Student: The target is a ribbon-helix-helix domain-containing protein from Alphaproteobacteria.

Target sequence: MMCRILTRREHDRFLKVTRSIRIAGHSTSIRLEAAFWETLDDMATVEGVPRARLIEQLHYEAVERHGVATSLASMLRTVCLLYQQEKIRAAPSTAEAGLIRN

Starting minibinder: SKEMEAVVEELIRIAGDIDDVSPEELIEVLERYASALGDPEAESELRRQLEKAKKGDPDEISFLFLYVVLSALSQ

Predicted structure:
Amino acid sequence: MMCRILTRREHDRFLKVTRSIRIAGHSTSIRLEAAFWETLDDMATVEGVPRARLIEQLHYEAVERHGVATSLASMLRTVCLLYQQEKIRAAPSTAEAGLIRN
Amino acid sequence: SKEMEAVVEELIRIAGDIDDVSPEELIEVLERYASALGDPEAESELRRQLEKAKKGDPDEISFLFLYVVLSALSQ
Repeated sequence: MMCRILTRREHDRFLKVTRSIRIAGHSTSIRLEAAFWETLDDMATVEGVPRARLIEQLHYEAVERHGVATSLASMLRTVCLLYQQEKIRAAPSTAEAGLIRN
Repeated sequence: SKEMEAVVEELIRIAGDIDDVSPEELIEVLERYASALGDPEAESELRRQLEKAKKGDPDEISFLFLYVVLSALSQ
């Protein structure tokens, strides 16, 4: 059950990691929890693009939809969480994730 | 269920802005989520972890919140 609980390893996944990414010729610092960097890497692999290009695309889409957006970090966390939600919802419901099978 | 979907969407919105949300707000949301679980053992354990996090390092509430969100998305 999910309430078994934060181990030291799980704690490390929520430590902030700062990475410098070049977006449209500008060097941009992005500070995100390690778990979200892992999710961005997974997304980039699925899309077949480098992570920096994925982030750039997401940035421009957010600006186009909403004008001046919240912080880049906030947008990227939200996108990562929505991506993970969709990934789970797409799995077969009767056999997914071993919930029904031990 | 549509009720759990609404709760999960709220969790996602708050987690996105985790840097701008006060620990008090995170606690309130976690308490609402705990009440919504429908599993007394899971609720009791989450409430225990929340009380522990309140006494810990300043970041423990946000770490617990993000863990809970990612766990909820994994089911």

Tutor: All the structures and binding outcomes we discuss are computed predictions, not measurements.

Student: The first round mutates the binder with E45Y/L66R. E45 rests against target C3, and L66 against target F14, E33 and F36. Is the variant predicted to bind more strongly or more weakly than its parent sequence?

Tutor: Far more weakly, so the starting design stays. No reliable bound arrangement emerges. A charged arginine may fit poorly beside two aromatic rings, but the mutations aren't tested separately.

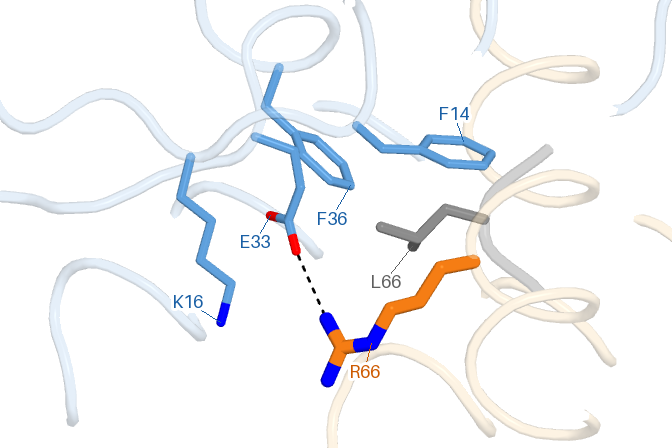
L66R near target F14, K16, E33 and F36, with the old side chain gray, the new one orange and target residues blue. Dashes in these pictures mark polar contacts in a single prediction; the description keeps to bonds found in a majority of the models.

Student: In helix 4, L70 touches target F14 and S71 touches target M2. Would you tag the prediction for L70W/S71H better, worse or a tie?

Tutor: Better, and this becomes the parent sequence. W70 keeps target F14 and also reaches A35, F36, T39 and L81, while H71 only grazes target M1. The broad indole ring plausibly covers more nonpolar surface, though the gain belongs to the pair.

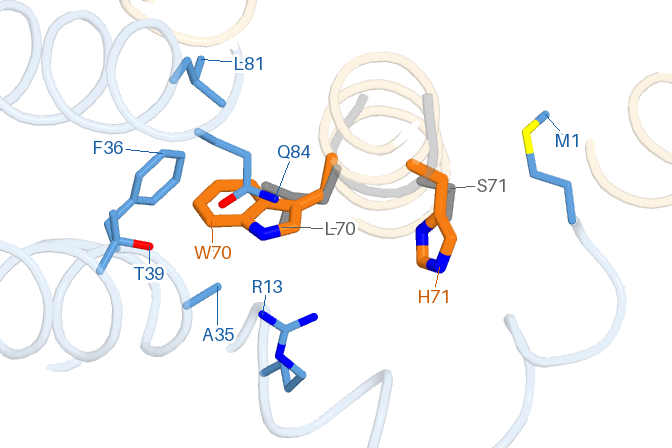
L70W/S71H with target residues including M1, A35, F36, T39 and L81.

Student: L46 brushes target M2, and L66 meets target F14, E33 and F36. What's the verdict on L46A/L66V: tighter, looser or the same?

Tutor: Much looser in the model. Both smaller residues keep those partners, so their contacts don't explain it, although binder Q49 and L64 lose target I5. Shortening two leucines may disturb the binder's own helix packing.

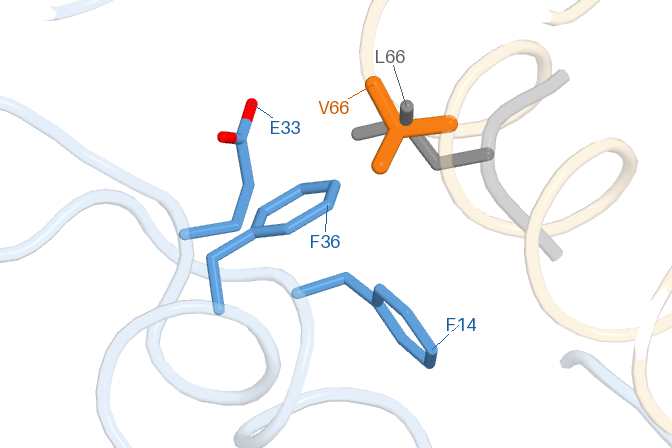
L66V beside target F14, E33 and F36.

Student: G16 in helix 1 hydrogen-bonds through its backbone to target S74 and R77, while loop residue V21 has no lasting target contact. Is G16A/V21T stronger or weaker?

Tutor: Neither; it's predicted to be about level, and isn't kept. A16 retains the bond to target R77, loses S74 and leans on T78, perhaps an even exchange. T21 stays off the interface.

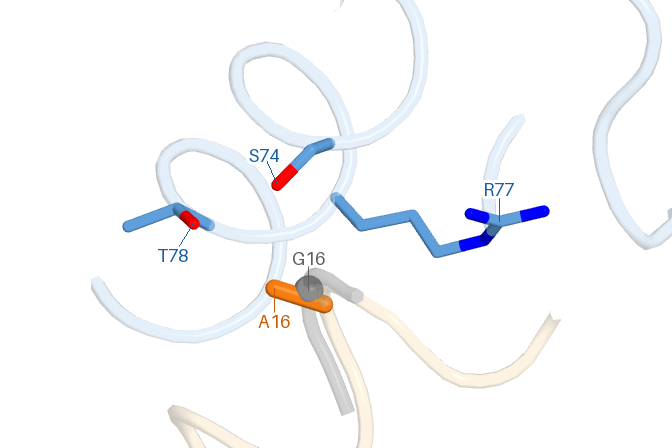
G16A with target S74, R77 and T78.

Student: Y67 in helix 4 lies against target I5, E10 and F14. Is Y67A better, worse or a tie?

Tutor: A predicted tie, so tyrosine stays. A67 holds only target F14, but binder L37 picks up target M2, and binder Q49 and L64 reach target L6. Those shifts may compensate for the missing ring.

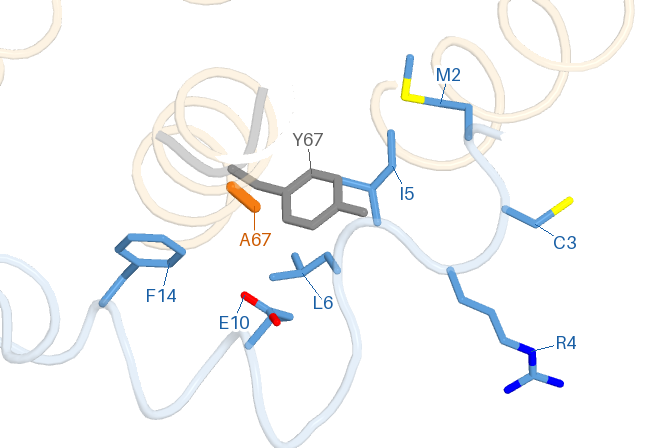
Y67A with target residues including I5, L6, E10 and F14.

Student: Y33F/Y67Q changes that same tyrosine along with Y33, which now has no regular target partner. Tighter, looser or the same?

Tutor: Looser, by prediction. Q67 touches target L6 and F14, and F33 remains unengaged. Since alanine is tolerated at 67, losing the ring isn't enough to explain this. A polar amide may suit the spot poorly, or Y33F may carry a cost.

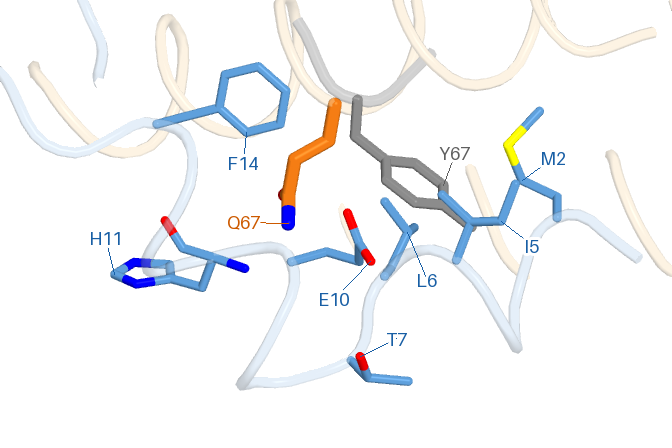
Y67Q with target residues including I5, L6, E10 and F14.

Student: G16 has its backbone bonds to target S74 and R77, and K52 in helix 3 has no steady partner. Does G16S/K52S bind more strongly or more weakly?

Tutor: Neither; computed binding is on par, and the parent sequence stands. S16 keeps target R77 and trades the S74 bond for one to T78, which may balance out. S52 adds no contact.

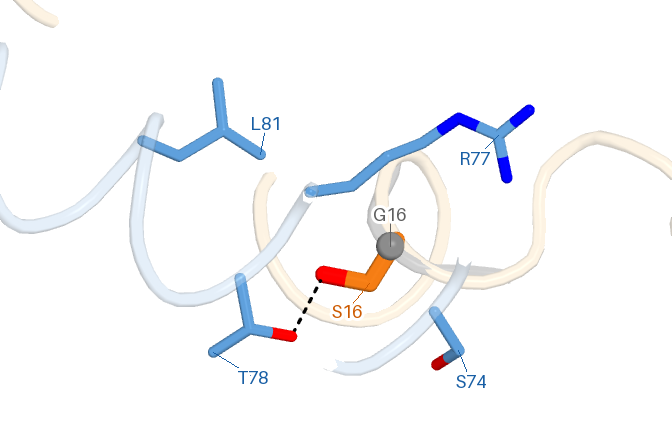
G16S near target S74, R77, T78 and L81.

Student: E45 now touches target M2, while W70 spans target F14, A35, F36, T39 and L81. Which tag fits E45I/W70N: better, worse or tie?

Tutor: Worse, by a wide predicted margin. I45 meets target C3, and N70 retains only target F14. A small polar side chain probably leaves the nonpolar patch uncovered, though E45I could contribute too.

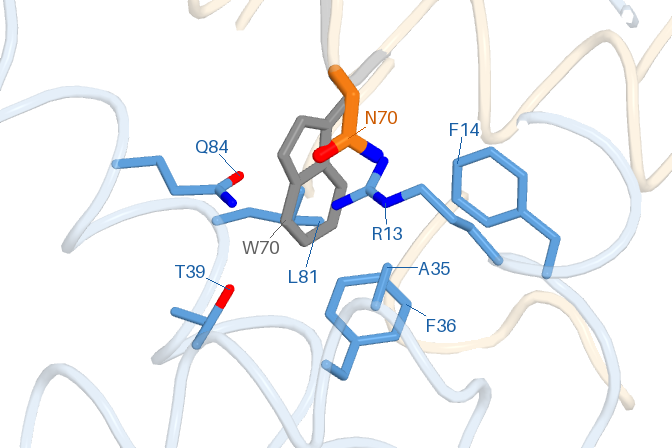
W70N with target residues including F14, A35, F36, T39 and L81.

Student: L46 grazes target M2, and V69 sits against target L81. Your verdict on L46F/V69E?

Tutor: Far looser binding is expected, and there's no trustworthy complex to inspect. A carboxylate facing leucine could be costly, as could a bulky ring crowding helix 3.

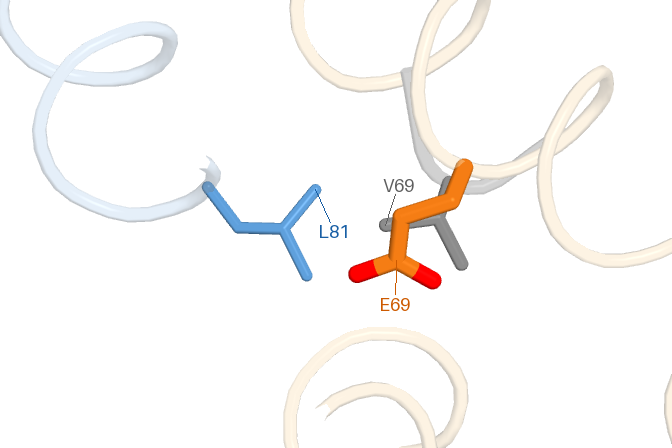
V69E beside target L81.

Student: I12 in helix 1 nestles against target L81 and L82, while Y33 in helix 2 is off the interface. Is I12E/Y33G stronger or weaker?

Tutor: Much weaker in the prediction. E12 hydrogen-bonds to target Q85 but abandons both leucines. That bond probably can't replace the hydrophobic contact, and glycine may also destabilize helix 2.

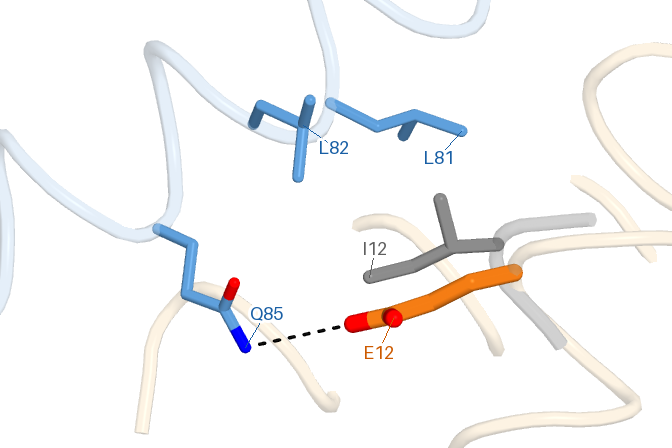
I12E with target L81, L82 and Q85.

Student: K52L changes a residue with no persistent target contact. Better, worse or a tie?

Tutor: A computed tie, so lysine remains. L52 doesn't engage the target either, which likely explains it. Binder L64 and Y67 lose target I5 at no evident cost.

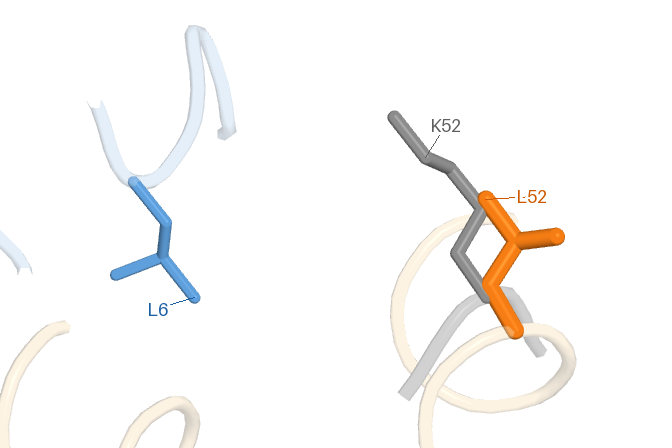
K52L shown with target L6.

Student: L73, near the end of helix 4, contacts target L81 and Q85. Is L73V tighter, looser or the same?

Tutor: Tighter as modelled, and it joins the parent sequence. V73 keeps target Q85 and exchanges L81 for Q84. This lone mutation earns the credit, perhaps because a shorter branched side chain sits more comfortably against the target helix.

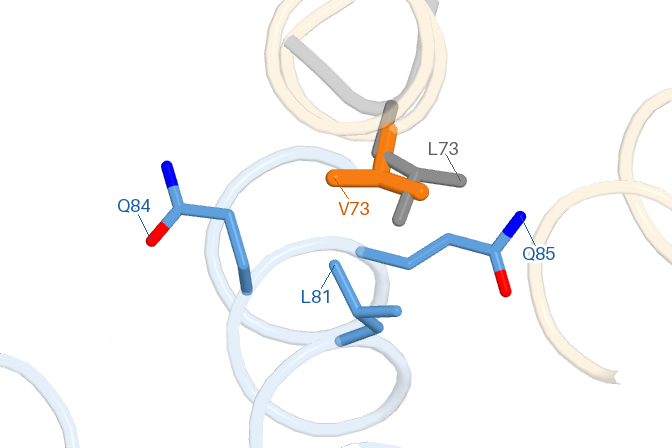
L73V against target L81, Q84 and Q85.

Student: L66 still lies against target F14, E33 and F36. Is L66M stronger or weaker than the new parent sequence?

Tutor: Neither, the prediction says, so leucine stays. M66 loses target E33 but keeps both phenylalanines. A flexible hydrophobic chain of similar size seems an adequate substitute.

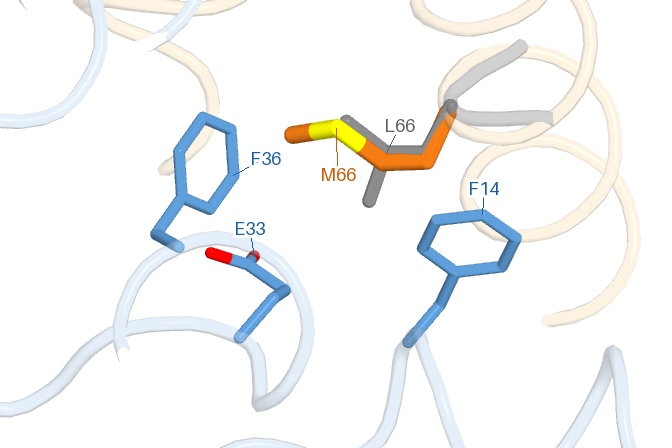
L66M with target F14, E33 and F36.

Student: D17 in helix 1 hydrogen-bonds to target S74. How would you tag D17S?

Tutor: As a predicted tie, not carried forward. S17 only skims target S74, suggesting that the bond adds little, possibly because water can satisfy the same groups.

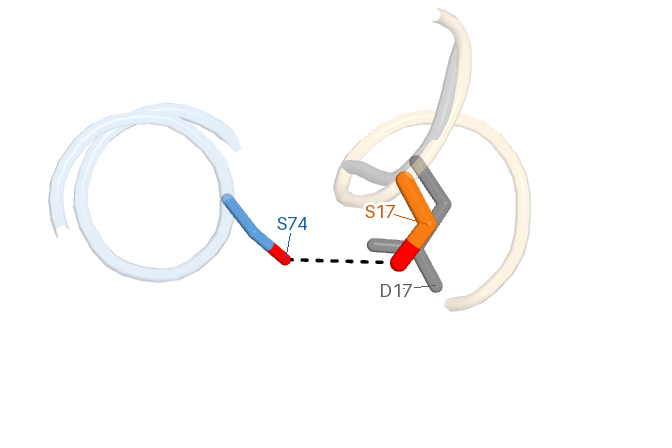
D17S beside target S74.

Student: E45 in helix 3 touches target M2, and F63 in helix 4 touches target H11 and F14. What's the verdict on E45Y/F63I?

Tutor: Tighter in the model, and both enter the parent sequence. Y45 lies along target C3, R4 and I5, hydrogen-bonding to the backbone of R4 and L6. I63 keeps target H11 and F14. Binder E60 gains a bond to target H11, and binder Y67 one to the target's R4 backbone, while binder W70 loses target A35 and T39. The benefit could come from the new contacts, removing glutamate or a better fit at 63.

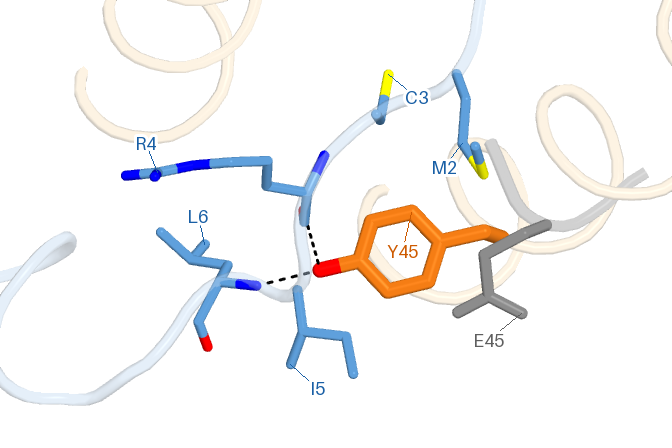
E45Y alongside target M2, C3, R4, I5 and L6.

Student: Y33D/Y45A replaces the unengaged Y33 and that tyrosine lying along target C3 to L6. Stronger or weaker?

Tutor: Neither; expected binding is about equal, and the parent sequence holds. A45 scarcely reaches target R4, D33 finds no partner, and binder Y67 loses its backbone bond. The contacts don't explain the tie, which cautions against crediting Y45's bonds for the previous gain.

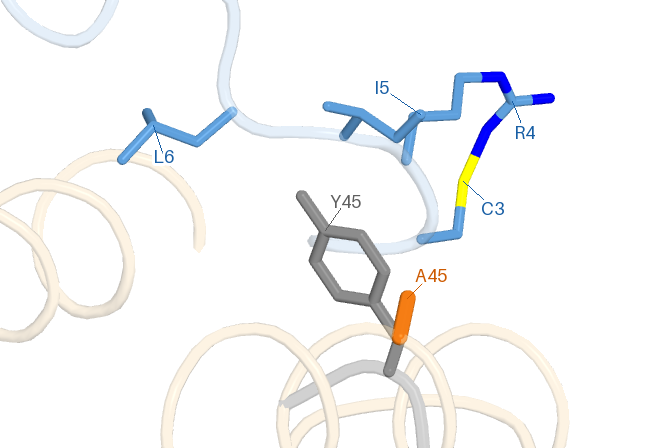
Y45A with target C3, R4, I5 and L6.

Student: I18 rests on target R77. Y67 bonds to the target's R4 backbone and touches its L6, E10 and F14. Is I18R/Y67F better, worse or a tie?

Tutor: Worse, as predicted. F67 keeps extensive contact but lacks the bonding hydroxyl. R18 merely brushes target S74 and R77, while binder G16 loses its bond to R77 and binder D17 its bond to S74. Bringing two arginines together may unsettle this region, though either mutation could be responsible.

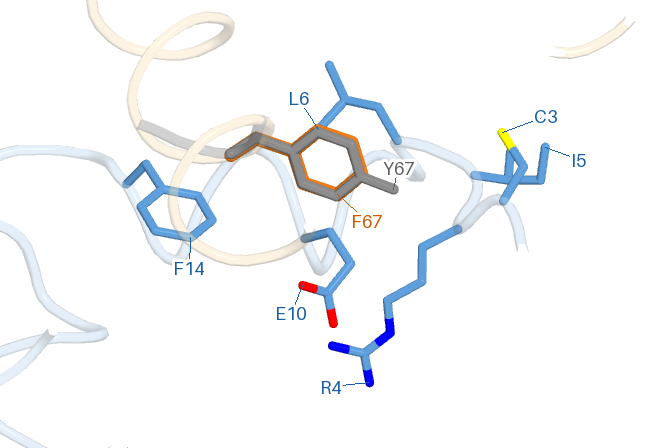
Y67F with target residues including R4, I5, L6, E10 and F14.

Student: I12 contacts target L81 and L82, and A72 has no stable partner. Is I12L/A72I tighter, looser or the same?

Tutor: About the same in the model, so neither is kept. L12 only grazes target L81 and I72 stays unengaged. Binder W70 regains target L81, possibly offsetting the loss.

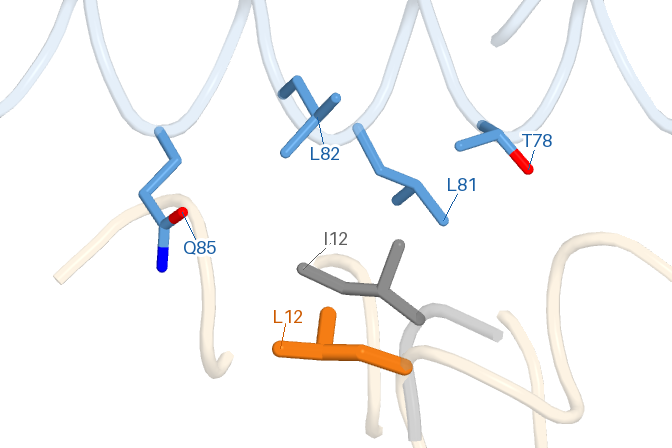
I12L near target T78, L81, L82 and Q85.

Student: D17 bonds to target S74, and L66 meets target F14, E33 and F36. Is D17H/L66K stronger or weaker?

Tutor: Far weaker, by prediction. K66 keeps target F14 and forms a salt bridge with target E33, but loses F36 and approaches the target's positive K16. H17 hardly reaches target S74, and binder D19 loses its salt bridge to target R77. As with arginine at 66, charge probably costs more than it returns, although D17H may share the blame.

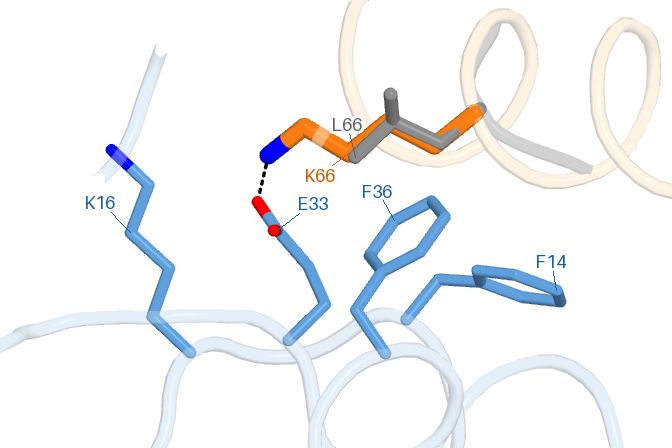
L66K among target F14, K16, E33 and F36.

Student: Which design comes out best overall?

Tutor: The one carrying E45Y/F63I/L70W/S71H/L73V. It is predicted to bind far better than the start, with a confidently modelled interface.

Final sequence: SKEMEAVVEELIRIAGDIDDVSPEELIEVLERYASALGDPEAESYLRRQLEKAKKGDPDEISILFLYVVWHAVSQ

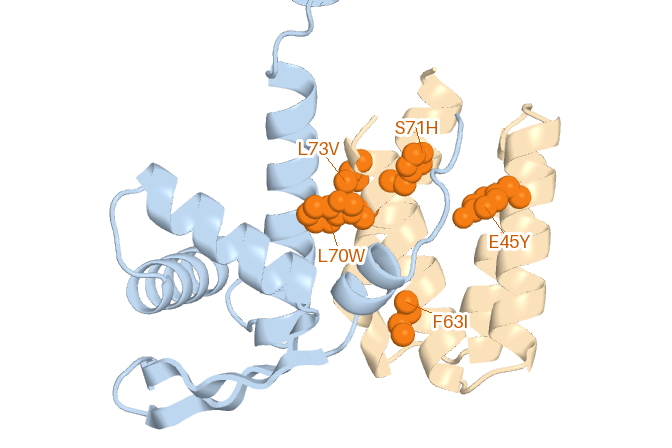
The final complex, with the target pale blue, the binder pale orange and side chains that differ from the start as orange spheres.

Student: What does this target want from a binder?

Tutor: The predictions favor a hydrophobic face on helix 4, built around target F14 and F36. That means a large aromatic at binder position 70, leucine or methionine at 66, and a nonpolar residue such as isoleucine at 63. Further along, V69 meets target L81, and valine is preferred to leucine at 73, beside target Q84 and Q85.

Helix 1 supplies nonpolar I12 against target L81 and L82, a small residue at 16 whose backbone bonds to target R77, and I18 against that arginine. Nearby, binder D19 forms salt bridges with target K16 and R77. Binder Y45 and Y67 bond to the target's N-terminal backbone, but each ring appears dispensable, as does the bond from binder D17.

The predictions disfavor variants with charge at binder positions 12, 18, 66 or 69, a small polar residue at 70, or both 46 and 66 shortened. Those warnings all come from paired mutations, but together they favor keeping the target's nonpolar patches covered, even when a new hydrogen bond or salt bridge is on offer.